Biochemist: The target is a flavin reductase like domain-containing protein: MGEALTAALAARSLKEQMEIGLRRLGKPVAVITCWDGERRWAKTATSVTDLSMDPPSLLICIDRQAGVYAPITRGANFCVNILHADQLAISEQCGGEERGEGRFREGRWDSAACGTPYLRGCEASFVCEYQTHMDHGTGAIIIGAVSEVQIGTGEVDPLIYVDGHYAHPATDL

The starting minibinder is: VLPPMTESALRFFLGQLKSRSLAVVRRRARRYIKYLRRKARRAAGDDNDDVEDDEDEVDAQVEELYAEAAALA

Predicted complex (target, then binder):
């Protein structure tokens, strides 16, 4: 009874169960950018976290098939651009709607001193020096030491992704 | 003709009506519509990003966005 009932209740695969569970995880929307010496790369990502304040460090997770993977894991600096609620178009552009230089059509993009692209007018941009990475399954963990910060000047209103759609924080009323 | 709007985008704009000013909501919707218009022109083979939008047409398409979003309720 226990085994048969358990199998019937677990009709979904473990991967499908994980996907359903992950819809409940609210995530910031960021665009990861880098320069490989020839071209610039961009990828929308939602796996970003602070790691350390001493030294100042961030952690990101990216799919190993993403265009940014090869240059970053070979030691390119990268930028974590935290998107604002005004920047839905940029999230879609960099998330798969465009390829190559098309990922830079929407938005105002500048270069840091090291050549790394960053987005103006987002919540914040963190230029990172590559430190290390670890491959695991289809993904990679990448650690960057923060070397430069650009901070948005408007009200804090970040672009969020949760339950399969974009969202934003509610304000108190 | 604009590409179909995703449920994700429609839910985003519906959510803003609860907690953001009409001016903010309108500005964000117009920006997104203008992006969709540029995207549609490129898909039709017109690679000119300097084309100025017809602002009345943009406003009509913003109205269509919210009509489509209301249908999700």
């Amino acid at each position: 009874m226990g085994e048969a009932l358990t199998a019937a209740l677990a009709a979904r695969s473990l991967k499908e169960q994980m996907e359903i569970g992950l819809r409940r995880l609210g995530k910031p929307v960021a665009v990861i950018t880098c320069w490989d010496g020839e071209r610039r790369w961009a990828k929308t990502a939602t796996s970003v976290t602070d790691l350390s304040m001493d030294p100042p460090s961030l952690l990101i997770c990216i799919d190993r098939q993403a265009g940014v993977y090869a240059p970053i894991t070979r030691g390119a600096n990268f930028c974590v651009n935290i998107l604002h609620a005004d920047q839905l178009a940029i999230s879609e552009q960099c998330g798969g709607e465009e390829r190559g230089e098309g990922r830079f059509r929407e938005g105002r993009w500048d270069s840091a001193a090291c050549g790394t692209p960053y987005l103006r007018g987002c919540e914040a941009s963190f230029v990172c020096e590559y430190q290390t990475h670890m491959d695991h399954g289809t993904g990679a963990i990448i650690i960057g030491a923060v070397s430069e910060v650009q901070i948005g000047t408007g009200e804090v209103d970040p672009l969020i992704y949760v339950d399969g759609h974009y969202a934003h924080p509610a304000t108190d009323l | 003709v604009l590409p179909p709007m995703t449920e994700s985008a429609l839910r985003f704009f519906l959510g803003q009506l609860k907690s953001r000013s009409l001016a903010v909501v309108r500005r964000r919707a117009r920006r997104y519509i203008k992006y969709l218009r540029r995207k549609a022109r490129r898909a039709a083979g017109d690679d000119n990003d300097d084309v100025e939008d017809d602002e009345d047409e943009v406003d009509a398409q913003v109205e269509e966005l919210y009509a489509e979003a209301a249908a999700l309720a």

Structural biologist: Every structure and binding effect here is computed, and none is measured.

Biochemist: Is mutating the binder with p.Phe13Leu and p.Gln16Met likely to hurt the interaction?

Structural biologist: Yes, it is predicted to hurt badly. In the binder's first helix, Phe13 rests against target Leu88, while Gln16 lies against target His168 and makes a backbone hydrogen bond with it. The mutant has no reliable placement on the target, so neither mutation can be singled out. The starting design remains the reference.

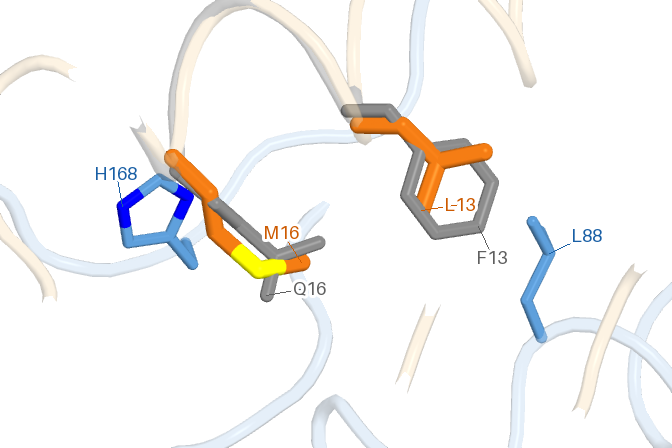
Binder mutations p.Phe13Leu and p.Gln16Met, with old side chains gray, new ones orange, and target Leu88 and His168 blue. Here and below, any dashes link polar atoms that lie close in one sampled model; a bond that most other predictions lack is treated as absent in the text.

Biochemist: Do p.Asp46Asn and p.Tyr66Phe strengthen or weaken the complex?

Structural biologist: They strengthen the modelled complex, and this design becomes the reference. Neither loop position 46 nor third-helix position 66 steadily touches the target, before or after, so the effect is presumably indirect. Elsewhere, binder Gln16 and Ser19 gain side-chain hydrogen bonds to target His168, and binder Tyr32 reaches target Ala89. His168 loses its contact with binder Phe12 and the backbone bond with Gln16.

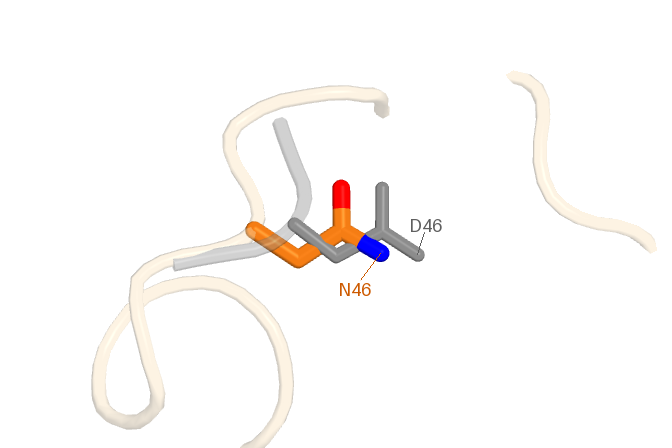
Binder mutation p.Asp46Asn, with no target residue near enough to draw.

Biochemist: Do p.Phe12His and p.Arg27Asp improve affinity?

Structural biologist: No, predicted affinity drops. Binder Phe12 sits among target Ala85, Leu88, Leu159, Tyr166 and Ala167. Histidine hydrogen-bonds to the Ala85 backbone but loses Leu88, and its polar ring probably suits this greasy patch less well. In the second helix, binder Asp27 cannot keep arginine's salt bridge to target Asp86, which may also matter.

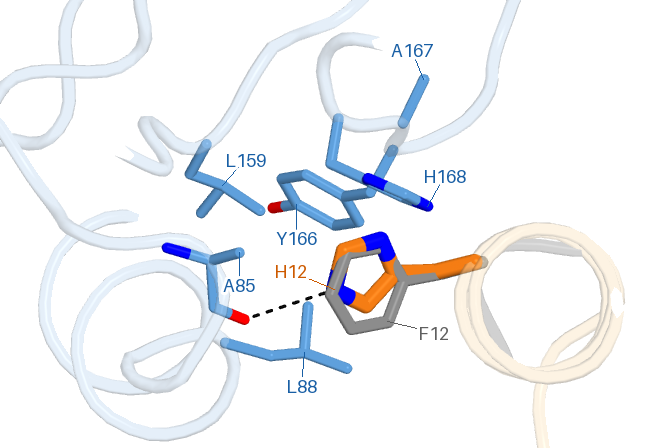
Binder mutation p.Phe12His among target Ala85, Leu88, Leu159 and Tyr166.

Biochemist: Would p.Arg11Val with p.Arg20Val count as affinity maturation?

Structural biologist: No, they sharply erode computed affinity. Binder position 11 still touches target His165. In the binder's loop, however, Arg20 pairs with target Asp157, lies against His168 and hydrogen-bonds to the Pro169 backbone. Short, uncharged valine only grazes His168, which seems the likelier cause.

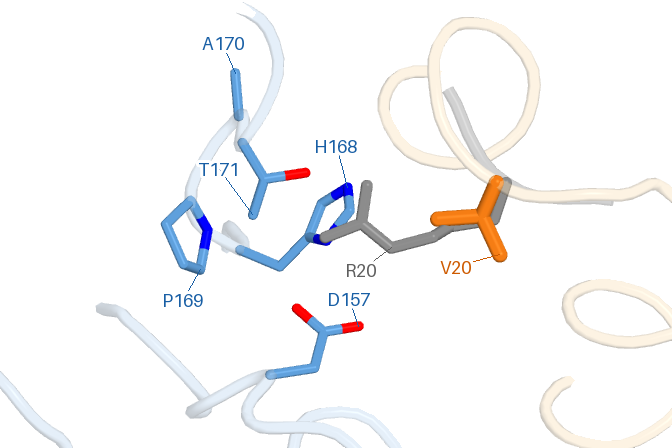
Binder mutation p.Arg20Val near target Asp157, His168 and Pro169.

Biochemist: Are p.Arg20Asn and p.Arg42Val likely to harm binding?

Structural biologist: Yes, the predicted harm is large. Binder Asn20 hydrogen-bonds to target His168 but loses Asp157 and Pro169. In the second helix, binder Val42 gives up a salt bridge to target Glu98. Removing the positive charge beside target Arg105 apparently fails to compensate.

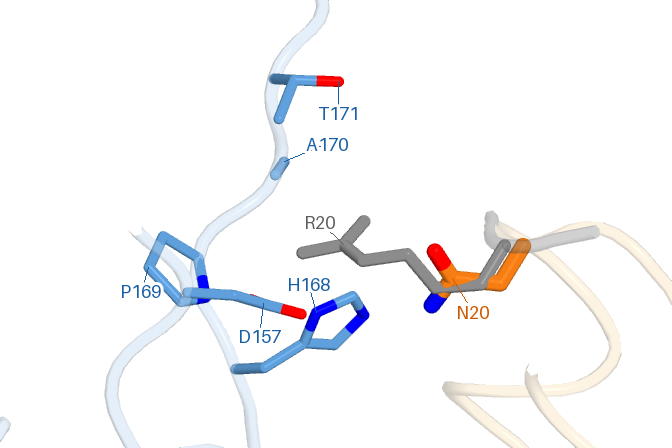
Binder mutation p.Arg20Asn near target Asp157, His168 and Pro169.

Biochemist: Is the complex stronger or weaker with p.Phe12Asp and p.Arg28Leu?

Structural biologist: Much weaker in the prediction, with no dependable binding arrangement. Aspartate would put a charge into the nonpolar patch that binder Phe12 covers. Leucine cannot reproduce the salt bridges from binder Arg28, in the second helix, to target Asp86 and Asp157. Either could be costly.

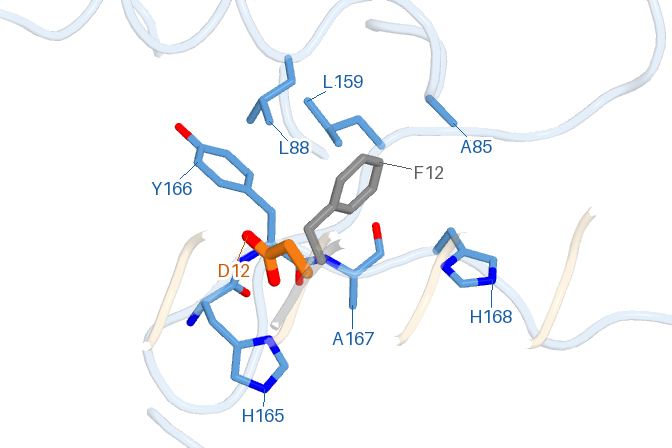
Binder mutation p.Phe12Asp, overlaid on the reference pose, near target Leu88, Leu159 and Tyr166.

Biochemist: Does affinity rise with p.Ser8Tyr and p.Tyr35Glu?

Structural biologist: No, it is expected to fall steeply, and the binder's position becomes uncertain. In the reference, first-helix Ser8 touches target His165 and hydrogen-bonds to the Tyr166 backbone, while binder Tyr35 lies over target Ala89, Glu92 and Glu106. Tyrosine probably cannot keep serine's bond, and those acids may repel glutamate.

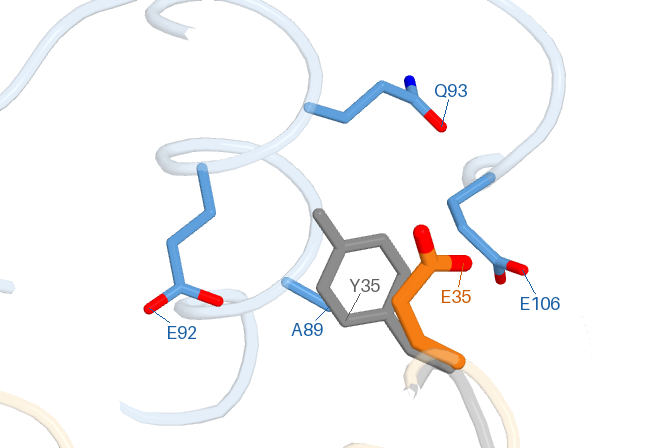
Binder mutation p.Tyr35Glu near target Ala89, Glu92, Gln93 and Glu106.

Biochemist: Would p.Tyr35Arg and p.Arg42His mature affinity?

Structural biologist: No, predicted affinity erodes severely, and no trustworthy pose emerges. Arginine might seem suited to the acids around binder position 35, but the ring's packing may matter more than charge. Histidine at binder position 42 would probably also lose the bridge to target Glu98.

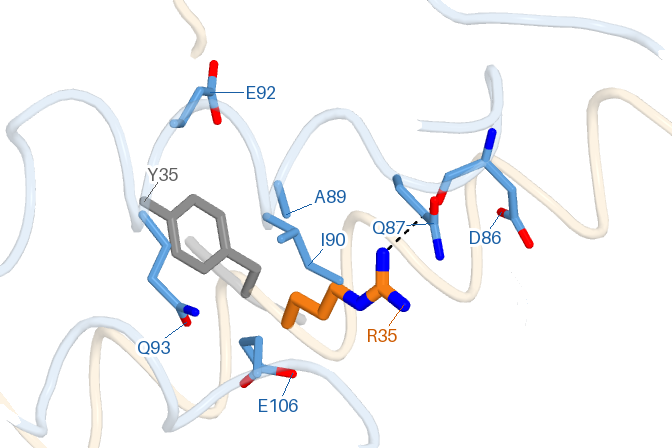
Binder mutation p.Tyr35Arg near target Ala89, Glu92 and Glu106.

Biochemist: Would p.Ser19Leu and p.Tyr32Glu hurt the interaction?

Structural biologist: Yes, greatly, according to the prediction, which leaves the binder's placement unresolved. Leucine lacks the hydroxyl that binder Ser19 offers target His168. Binder Tyr32, in the second helix, covers target Leu88 and Ala89 and hydrogen-bonds to Glu92, so glutamate plausibly trades packing for repulsion.

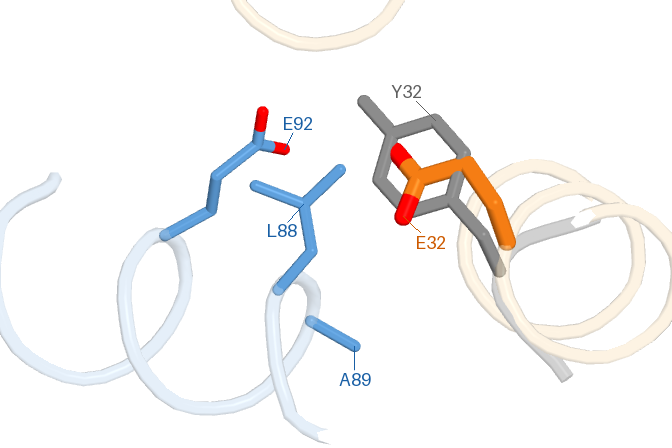
Binder mutation p.Tyr32Glu, overlaid on the reference pose, near target Leu88, Ala89 and Glu92.

Biochemist: Do p.Met5Phe and p.Ser19Asp strengthen or weaken the complex?

Structural biologist: They are predicted to strengthen it, and both join the reference. Binder Asp19, in the first helix, keeps the hydrogen bond to target His168 and now also nestles against it; a carboxylate is a good partner for histidine. Binder loop position 5 makes no lasting target contact either way. That suggests Asp19 contributes, though its effect is not isolated.

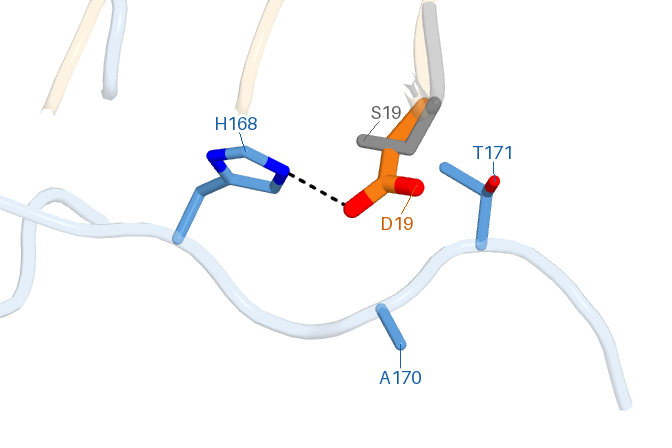
Binder mutation p.Ser19Asp near target His168, Ala170 and Thr171.

Biochemist: Do p.Ser8Lys and p.Arg20Ala improve affinity?

Structural biologist: No, computed affinity drops. Binder Lys8 lies along target Tyr161, His165 and Tyr166 but lacks serine's bond to the backbone, and binder Ala20 holds none of arginine's contacts. The added packing seems insufficient to replace these polar links.

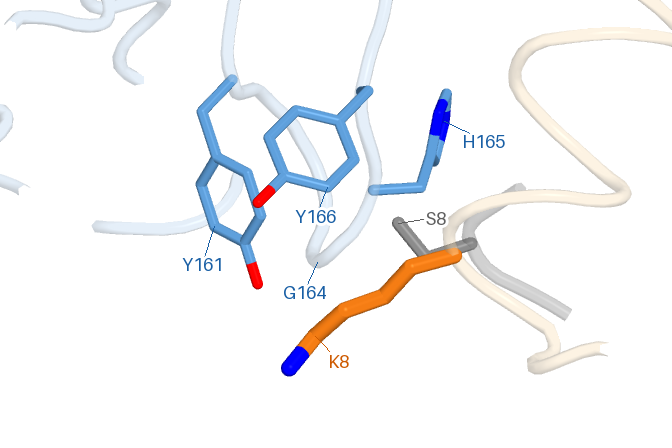
Binder mutation p.Ser8Lys near target Tyr161, Gly164, His165 and Tyr166.

Biochemist: Are p.Arg11Ile and p.Arg20Leu affinity-maturing?

Structural biologist: No, modelled affinity falls a long way. Binder Ile11 still meets target His165, and binder Leu20 still meets target His168, but the links to target Asp157 and Pro169 vanish, along with some first-helix contacts. Hydrophobic bulk appears a poor substitute for arginine's charged tip at position 20.

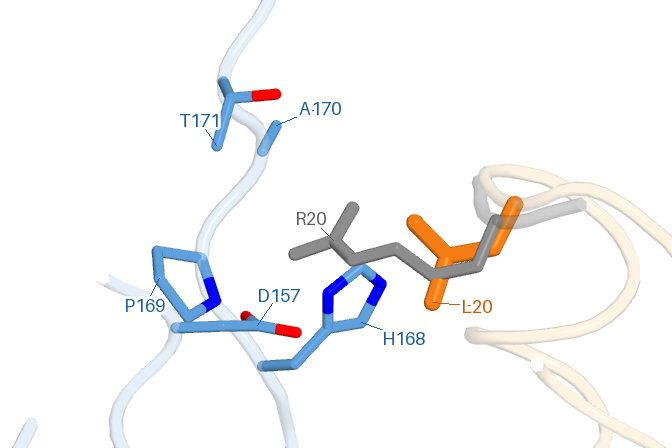
Binder mutation p.Arg20Leu near target Asp157, His168 and Pro169.

Biochemist: Is the interaction likely to suffer with p.Phe12Leu and p.Arg28Val?

Structural biologist: Yes, it is expected to suffer heavily. Binder Leu12 keeps most of the nonpolar patch but misses target Ala85. Binder Val28 touches target Asp86 without bridging to it or to Asp157. Binder Arg20 picks up Asp86 while releasing the target's Pro169 backbone, which seemingly cannot make up for the shorter side chains.

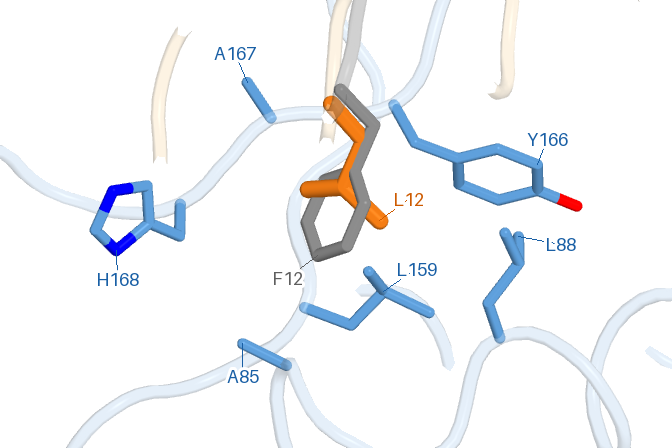
Binder mutation p.Phe12Leu among target Ala85, Leu88, Leu159 and Tyr166.

Biochemist: Do p.Ser8Thr and p.Arg28His make the complex stronger or weaker?

Structural biologist: Weaker, as modelled. Binder Thr8 still touches target His165 but loses the bond to the Tyr166 backbone. Binder His28 still rests on target Ala85 and Asp86 but, being shorter and mostly neutral, forms no salt bridges. Since packing survives, the missing polar links are the likely explanation.

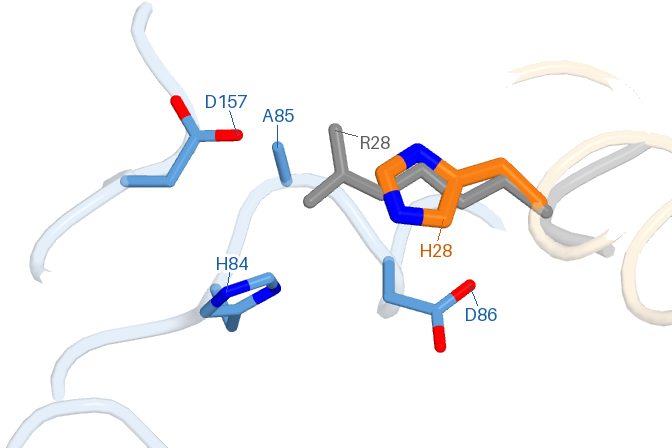
Binder mutation p.Arg28His near target His84, Ala85, Asp86 and Asp157.

Biochemist: Does affinity improve with p.Ala9Thr and p.Gln16Met?

Structural biologist: No, predicted affinity is about steady, so the reference stays. Binder position 9 goes from brushing target Leu88 to brushing Glu92, and binder Met16 loses the hydrogen bond to target His168. Binder Phe13 also leaves Leu88, and binder Arg28 loses target Ala85 and its Asp86 bridge. The contacts do not explain why this costs so little.

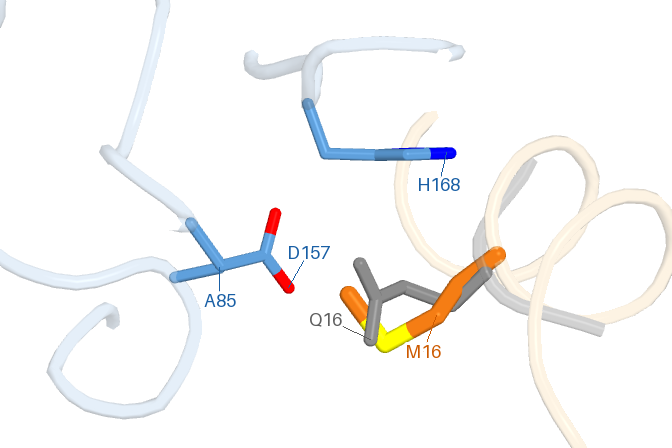
Binder mutation p.Gln16Met near target Ala85, Asp157 and His168.

Biochemist: Would p.Leu36Phe with p.Arg42Tyr mature affinity?

Structural biologist: No, they erode computed affinity. Binder position 36 has no stable target contact with either side chain. Binder Tyr42 only skims target Arg105 and loses the Glu98 salt bridge, a plausible cause. Elsewhere, binder Tyr35 gains target Gln93, while binder Arg28 loses its bridge to target Asp86.

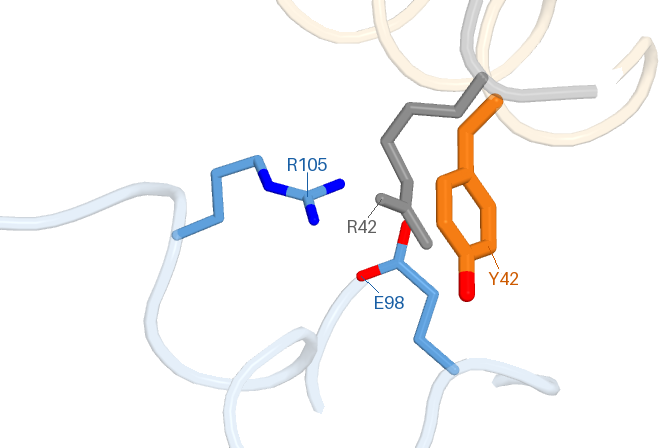
Binder mutation p.Arg42Tyr near target Glu98 and Arg105.

Biochemist: Are p.Gly15Ala and p.Arg28Pro likely to hurt binding?

Structural biologist: Yes, a large loss is predicted. Binder position 15 only grazes target His168, before and after. Binder Pro28 touches target Asp86 but forfeits arginine's salt bridges, and proline may also distort the second helix. Binder Arg20 loses its bond to target Pro169 too.

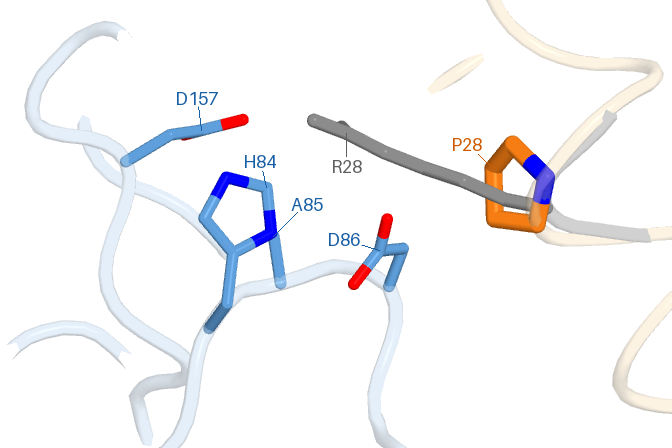
Binder mutation p.Arg28Pro near target His84, Ala85, Asp86 and Asp157.

Biochemist: Which design is best overall?

Structural biologist: The one carrying p.Met5Phe, p.Ser19Asp, p.Asp46Asn and p.Tyr66Phe, which is predicted to be far better than the start and has a confidently modelled interface: VLPPFTESALRFFLGQLKDRSLAVVRRRARRYIKYLRRKARRAAGNDNDDVEDDEDEVDAQVEELFAEAAALA

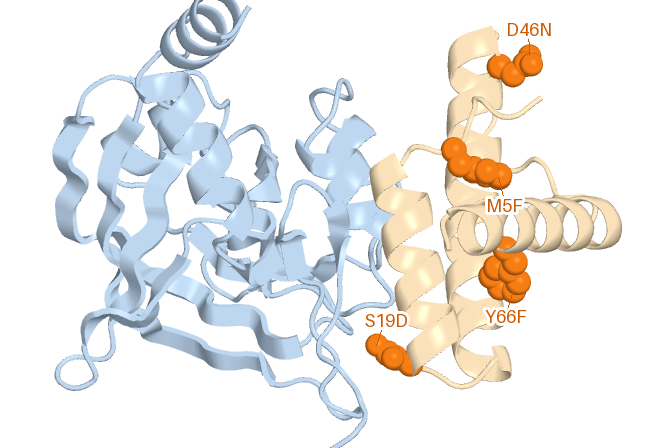
The final complex, with the target pale blue, the binder pale orange and the changed side chains as orange spheres.

Biochemist: What does this target want from a binder?

Structural biologist: The predictions favor an aromatic center flanked by arginines. Binder Phe12 covers the nonpolar patch around target Leu88 and Leu159, while binder Tyr32 and Tyr35 lie along the target helix bearing Ala89 and Glu92. Long, positive side chains at binder positions 20, 28 and 42 reach target Asp157, Asp86 and Glu98, with further salt bridges from the untested binder Arg31 and Arg38. Small polar residues complete the surface: binder Ser8 for the target's Tyr166 backbone, and binder Asp19 for target His168.

Because the mutations come in pairs, these preferences are inferences. Still, the predictions argue against charging or shrinking those aromatic residues, replacing the arginines at 20, 28 and 42 with neutral side chains, enlarging Ser8, or putting proline in the second helix.